# Redesigning a minibinder against a bacterial DUF6924 domain-containing protein

Target sequence: MPVSTLPQTLNSLVLRTDFSDDAAWHAVCAASSAPSPEGFAAGLSFVSELRFAGLTIEEVMALAGSPRRSFVFVVDGVTVRDSEMPILVIDLLREPGRWFRVVPARMWSVENNLSLANMDFANFADNVDPDGTFRGFG

Starting binder: MTPEERREYYERLARAAFGEALVRRFREMPPEEAAEEIRELLLLQLPPEAKEGVEDIAEAIVEALR

Predicted structure:
């Protein structure tokens, strides 16, 4: 295992692990950071470094190191190949390794509430659609 | 937008911004107190350029939760 840890970032980390399509990566970054009509936006720090290519959830967790970060977003092969760009969200705190996916239009809700500790990871993970993707509370 | 569509929109917005537990608290509070708490939360969450609309959003949410 690499001895490095996940980068420290000002905002919530979005880690790129699929490098097959730069245009798709940039589309995901733009969509996930776009504000809602009211102005709600995710505070995101995008990290695109080849040393993170192909990491599995378990490998991302191993690089998390200290429990300073409670969750992480990952843009992987599933995200870039799906037109809805479902972004992986990994719990690092309450149920480490638990995960779900979020569409970019709802990224702000997940990011803001987890960062402010208004909600637990399970509040989103228990409200995904049957395909495992969170598209909003129904 | 019809009044029903407006109510549904702001109810979903409140759930997205604050979660079910806080929304339930806001429904149980006096409307004026809920509006004050919602306003404070919006000021915390929204970026500087969006804060001008906070009063209108807070009022719309309180109305939707009544």
């Amino acid at each position: 295992m690499p001895v490095s840890t996940l980068p420290q970032t000002l905002n919530s980390l979005v880690l790129r692990t699929d490098f097959s399509d730069d245009a798709a990566w940039h589309a995901v970054c733009a969509a996930s950071s776009a504000p809602s009509p009211e102005g709600f936006a995710a505070g995101l720090s995008f990290v695109s470094e080849l040393r993170f290519a192909g990491l599995t959830i378990e490998e991302v967790m191993a690089l998390a190191g200290s429990p300073r970060r409670s969750f992480v977003f990952v843009v992987d092969g599933v995200t870039v190949r799906d037109s809805e760009m479902p972004i992986l969200v990994i719990d690092l705190l309450r149920e480490p390794g638990r995960w779900f996916r979020v569409v970019p239009a709802r990224m702000w809700s997940v990011e803001n509430n987890l960062s402010l500790a208004n909600m637990d990871f399970a509040n989103f993970a228990d409200n995904v659609d049957p395909d495992g993707t969170f598209r909003g509370f129904g | 937008m019809t009044p029903e569509e407006r109510r549904e929109y702001y109810e979903r917005l409140a759930r997205a911004a604050f979660g079910e537990a806080l929304v339930r608290r806001f429904r149980e509070m006096p409307p004026e107190e809920a509006a004050e708490e919602i306003r404070e939360l919006l000021l915390l969450q929204l970026p500087p350029e969006a804060k001008e609309g906070v009063e209108d959003i807070a009022e719309a949410i309180v109305e939707a939760l009544r």

Nothing here was assayed: every structure and every effect on binding is a model's prediction.

## Facing the target's 38–40 loop

With L13->F in helix 1, the binder was predicted to bind far less avidly than the starting design, which remained the reference. The leucine had nestled against the target's E38, F40 and W108. The candidate could not be placed reliably on the target, so it offered no contacts to compare, but a rigid ring may have been too bulky for that space.

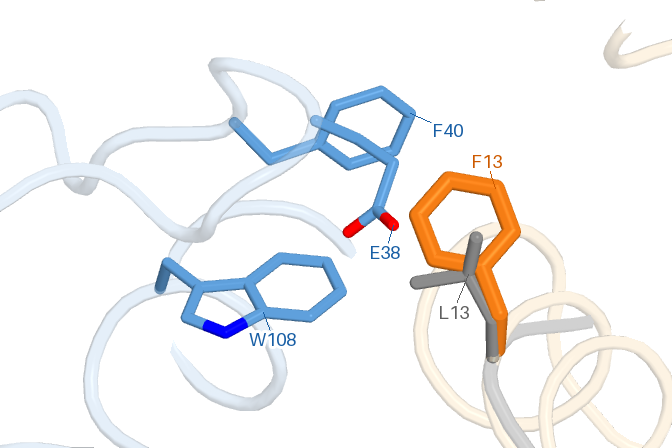
L13->F beside the target's E38, F40 and W108, with the old side chain in gray, the new one in orange and target residues in blue. Only one of the repeated predictions is pictured each time, with dashes for its possible hydrogen bonds; the text follows the consensus of the predictions, so the two can differ.

Once the binder acquired L42->R in helix 3, the modelled complex was much less stable. L42 had rested on the target's F40, and with arginine the binding position became uncertain. A long, charged side chain was probably a poor substitute for this snug hydrophobic contact.

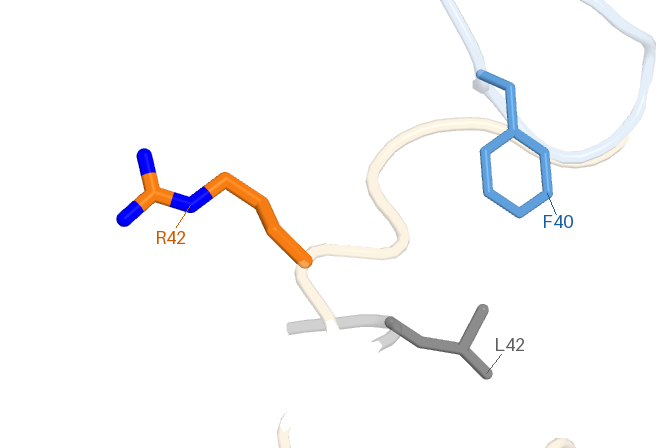
L42->R near the target's F40, with the variant overlaid on the earlier design's pose.

For the A50->L candidate, predicted binding deteriorated sharply. This alanine, in the loop between helices 3 and 4, had only grazed the target's E38 and G39, and no dependable arrangement emerged with leucine. A light contact does not necessarily mean there is room for more.

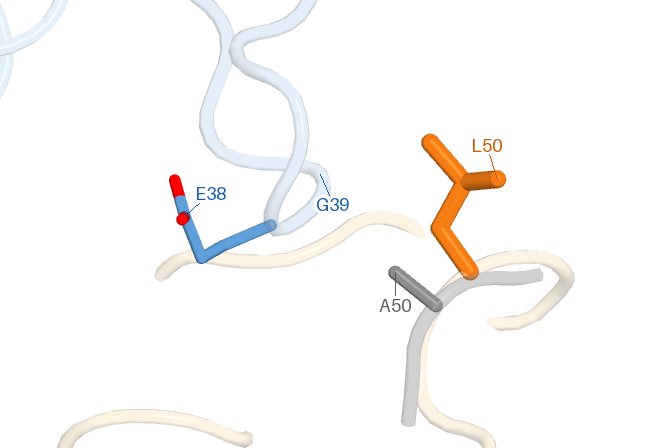
A50->L next to the target's E38 and G39.

The predicted change in binding for P47->V, in the same loop, was a clear increase. Proline had hardly reached the target's G39, whereas valine packed against it and formed a backbone-to-backbone hydrogen bond with it. Proline lacks the amide hydrogen needed to donate such a bond, so freeing the backbone was the likely benefit. Although the binder's R15 stopped packing on the target's F137, this candidate became the reference.

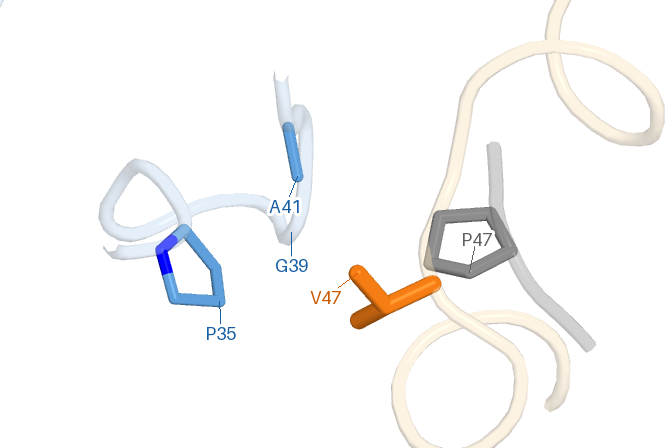
P47->V with the target's P35, G39 and A41.

## The end of helix 1 and the flank of helix 3

With A16->D, the binder was expected to hold the target more avidly. Alanine had packed on the target's W108, with its backbone hydrogen-bonded to S109 and N113. Aspartate kept all of that and added a salt bridge to the target's R106 and a hydrogen bond to the backbone of F137. Its short acidic side chain apparently reached polar partners that a methyl group could not use. D16 joined V47 in the reference.

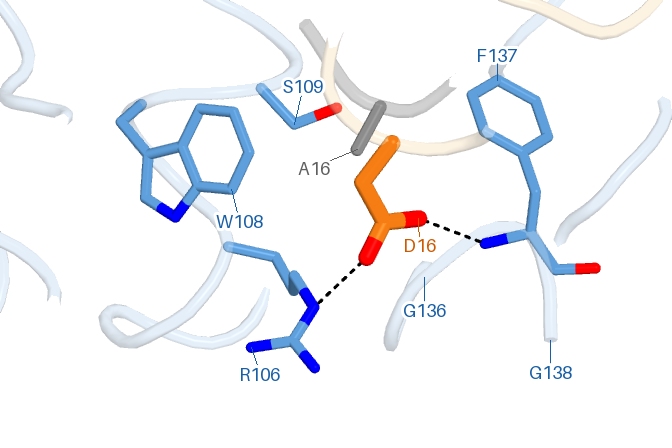
A16->D among the target's R106, W108, S109, G136, F137 and G138.

When the binder took on L41->K in helix 3, the computed complex was about as stable as before. Neither side chain made lasting contact with the target, so the new charge had no evident partner there. The reference kept its leucine.

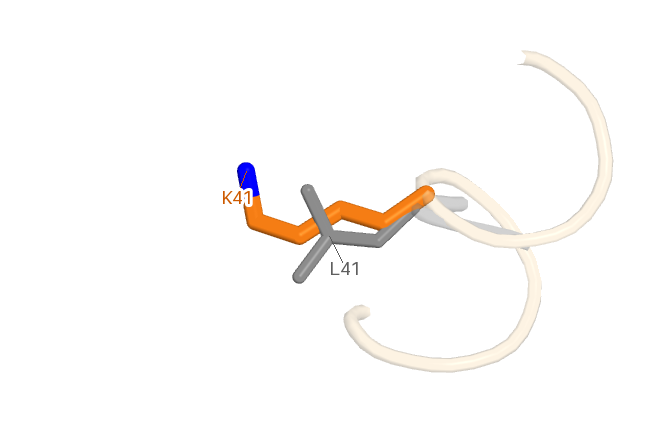
L41->K, with no target residue close enough to draw.

For the E32->A candidate, predicted binding persisted essentially unchanged. This helix 3 position stayed clear of the target with either residue, so removing the acid presumably cost the interface nothing. The replacement was not retained.

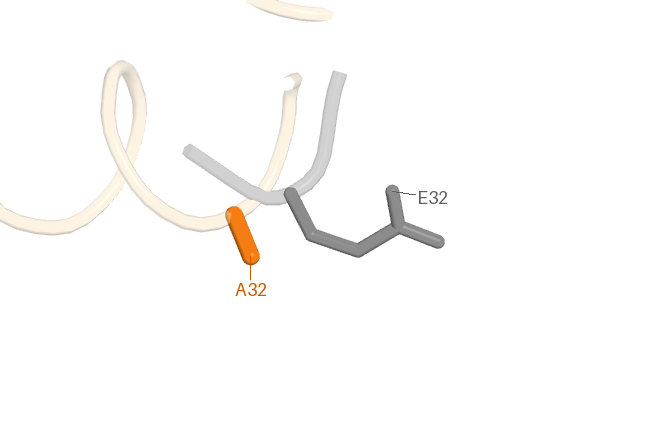
E32->A, with no target residue near enough to show.

The modelled effect of R15->Q in helix 1 was negligible. In the reference, arginine only brushed the target's F137 and G138, and glutamine just skimmed F137. The positive charge seemed to contribute little at this edge, and R15 stayed.

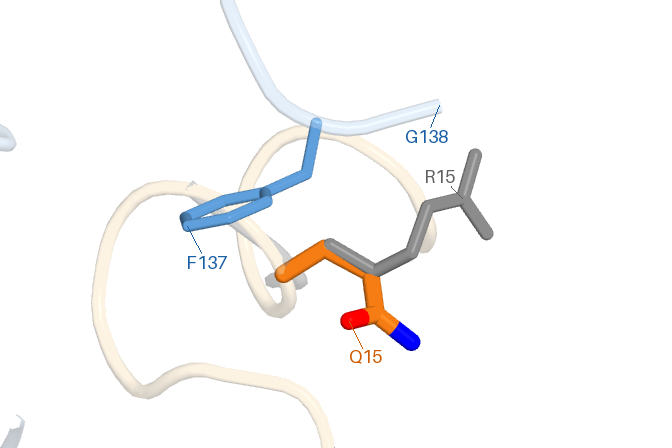
R15->Q alongside the target's F137 and G138.

## The binder's loop and the target's F40

With V47->L, the binder was predicted to bind much as before. Leucine preserved the backbone hydrogen bond to the target's G39 but shifted its packing from G39 to P35 and A41. That supported the idea that the backbone bond mattered more here than the exact side-chain shape. Valine remained in the reference.

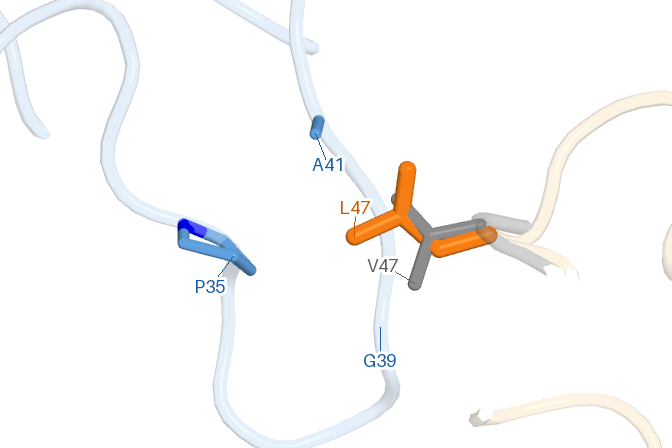
V47->L with the target's P35, G39 and A41.

Given L46->F in the loop, the modelled complex was roughly as stable as the reference. Phenylalanine kept leucine's contacts with the target's G39 and F40 and also reached E38. Nearby, the binder's V47 settled against the target's P35, and the binder's A50 against G39. The ring evidently had room, but the extra contacts brought no predicted gain, and it was not kept.

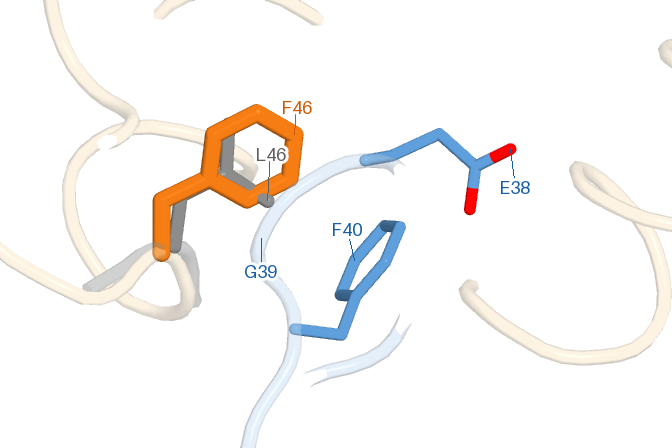
L46->F against the target's E38, G39 and F40.

For the L42->F candidate, computed binding fell steeply. The new ring still lay on the target's F40, as leucine had, but the binder's A17 lost its own contact with F40. The larger residue may have disturbed the fit around that target side chain. Since arginine had also fared badly, position 42 appeared to need leucine's size and shape as well as its hydrophobicity.

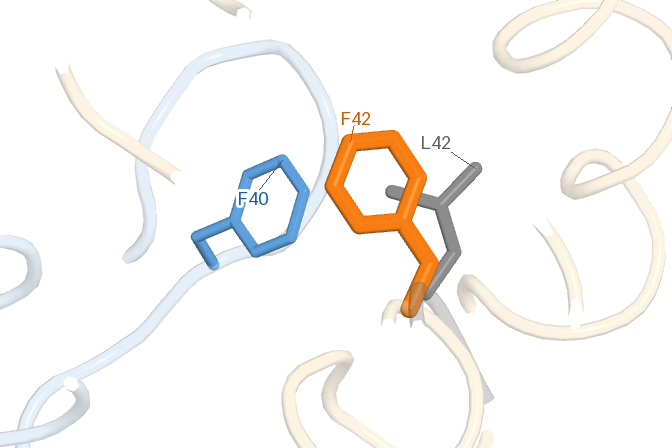
L42->F beside the target's F40.

## Helix 4 and the periphery

The predicted result of I57->L in helix 4 was a clear rise in binding. Both isomers packed on the target's E38, while elsewhere the binder's Q45 gained contact with the target's N112. Moving the side-chain branch may have let the helices settle differently, though the contacts did not really explain the gain. The reference now carried D16, V47 and L57.

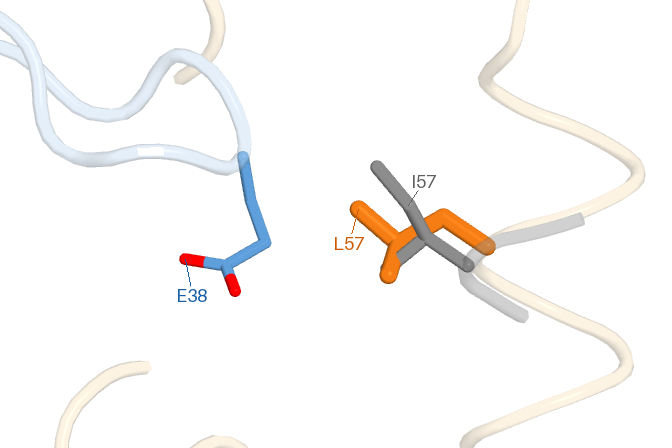
I57->L next to the target's E38.

With A21->G in helix 2, the binder was expected to bind about as well as before. Neither residue engaged the target, although the binder's neighbouring L22 came to rest on the target's N118. Glycine generally makes a helix more flexible, but no net effect showed here, and alanine stayed.

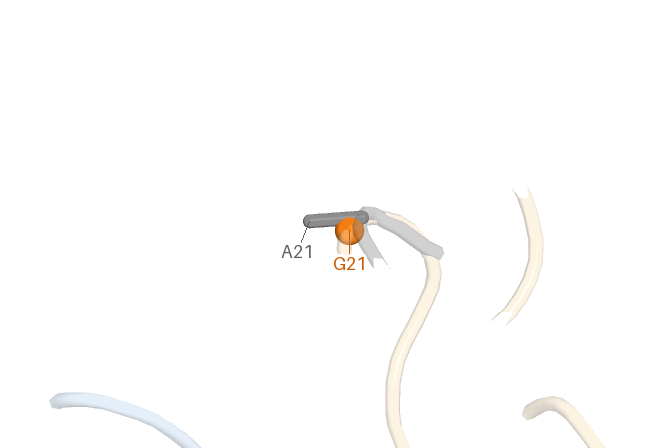
A21->G, with no target residue within drawing range.

When L41->K was applied to the current reference, the predicted stability of the complex held level. Where leucine had no steady contact, lysine now just reached the target's N118, and the binder's V47 packed on the target's P35. These additions were apparently too marginal to matter, and the reference was unchanged.

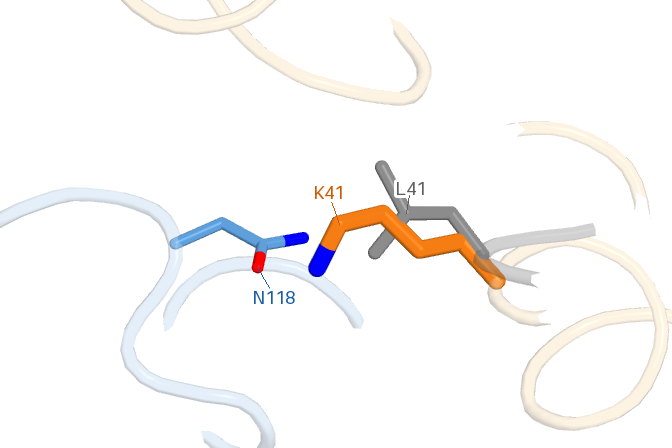
L41->K near the target's N118.

For the V23->L candidate, modelled binding remained about the same. This helix 2 position stayed off the target before and after. The binder's R15 and V47 picked up packing on the target's F137 and P35, respectively, but such peripheral contacts seemed to come and go with little consequence. V23 was kept.

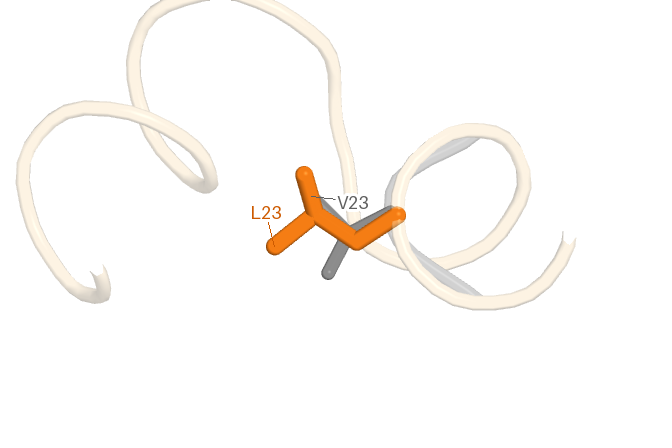
V23->L, with no target residue close enough to appear.

The computed change in binding for A58->V was essentially nil. Although it sat next to L57 in helix 4, neither alanine nor valine had a persistent contact with the target. The added bulk probably never reached the interface, and it was not carried forward.

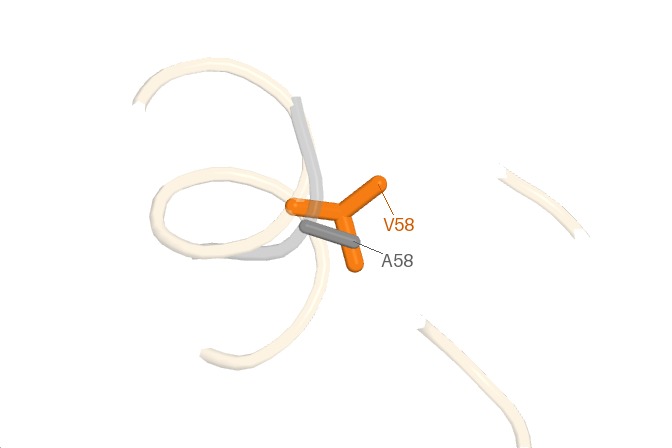
A58->V, with no target residue near enough to draw.

## Binder positions 50 and 13

With A50->L added to the current reference, the binder was predicted to bind far less avidly. This time contacts could be compared: leucine pressed on the target's G39, where alanine had only skirted E38 and G39. The binder's V47 gained contact with the target's P35, but the binder's Q45 lost the target's N112. Large losses in both backgrounds suggested that leucine crowded the target's loop and shifted the binder.

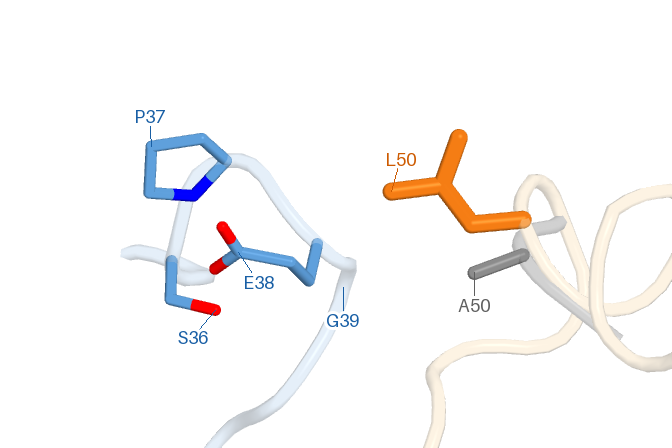
A50->L beside the target's S36, P37, E38 and G39.

Once the same reference acquired L13->F, the modelled complex was far less stable. Phenylalanine touched the target's E38, F40 and W108 just as leucine did, while the binder's Q45 again lost the target's N112. The contacts alone hardly accounted for so large a drop, but together with the earlier attempt it pointed to a space that suited leucine better than a ring. L13 stayed.

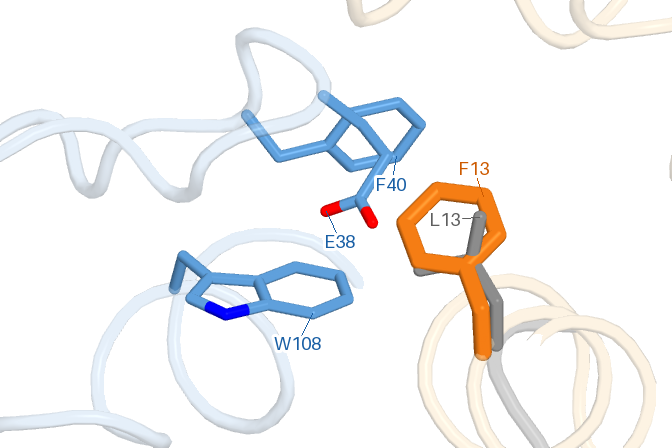
L13->F among the target's E38, F40 and W108.

## What this target wants from a binder

The best design combined A16->D, P47->V and I57->L. It was predicted to bind far better than the starting design, with a confidently modelled interface.

Final binder: MTPEERREYYERLARDAFGEALVRRFREMPPEEAAEEIRELLLLQLVPEAKEGVEDLAEAIVEALR

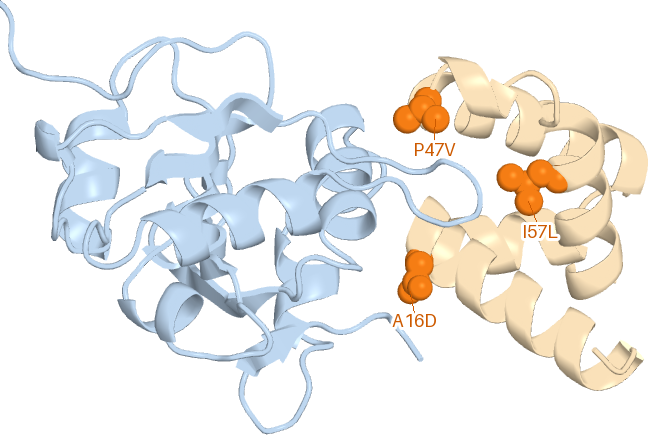
The whole final complex, with the target in pale blue, the binder in pale orange and the side chains that differ from the start as orange spheres.

The predictions favored a close hydrophobic fit around the target's F40 and W108. The binder's L13 and A17 met both, while its L42, Q45 and L46 also packed on F40. Leucine was preferred at binder positions 13 and 42, whereas position 46 accepted phenylalanine without benefit.

Along the target's 38–40 loop, the models favored a residue at binder position 47 whose backbone could hydrogen-bond to G39, with valine and leucine serving about equally. They also preferred a small alanine at 50, and leucine over isoleucine at 57. The binder's Y9 hydrogen-bonded to the target's E38 but was never varied.

On the polar side, the predictions favored aspartate at binder position 16, paired with the target's R106 and the backbone of F137. The binder's backbone at 16 and 17 also hydrogen-bonded to the target helix carrying S109 and N113.

The choices to avoid, by these predictions, were phenylalanine at binder position 13, arginine or phenylalanine at 42, proline at 47 and leucine at 50. The replacements tried at 15, 21, 23, 32, 41 and 58 made little difference. Overall, the models favored satisfying nearby polar groups and refining shape over adding bulk.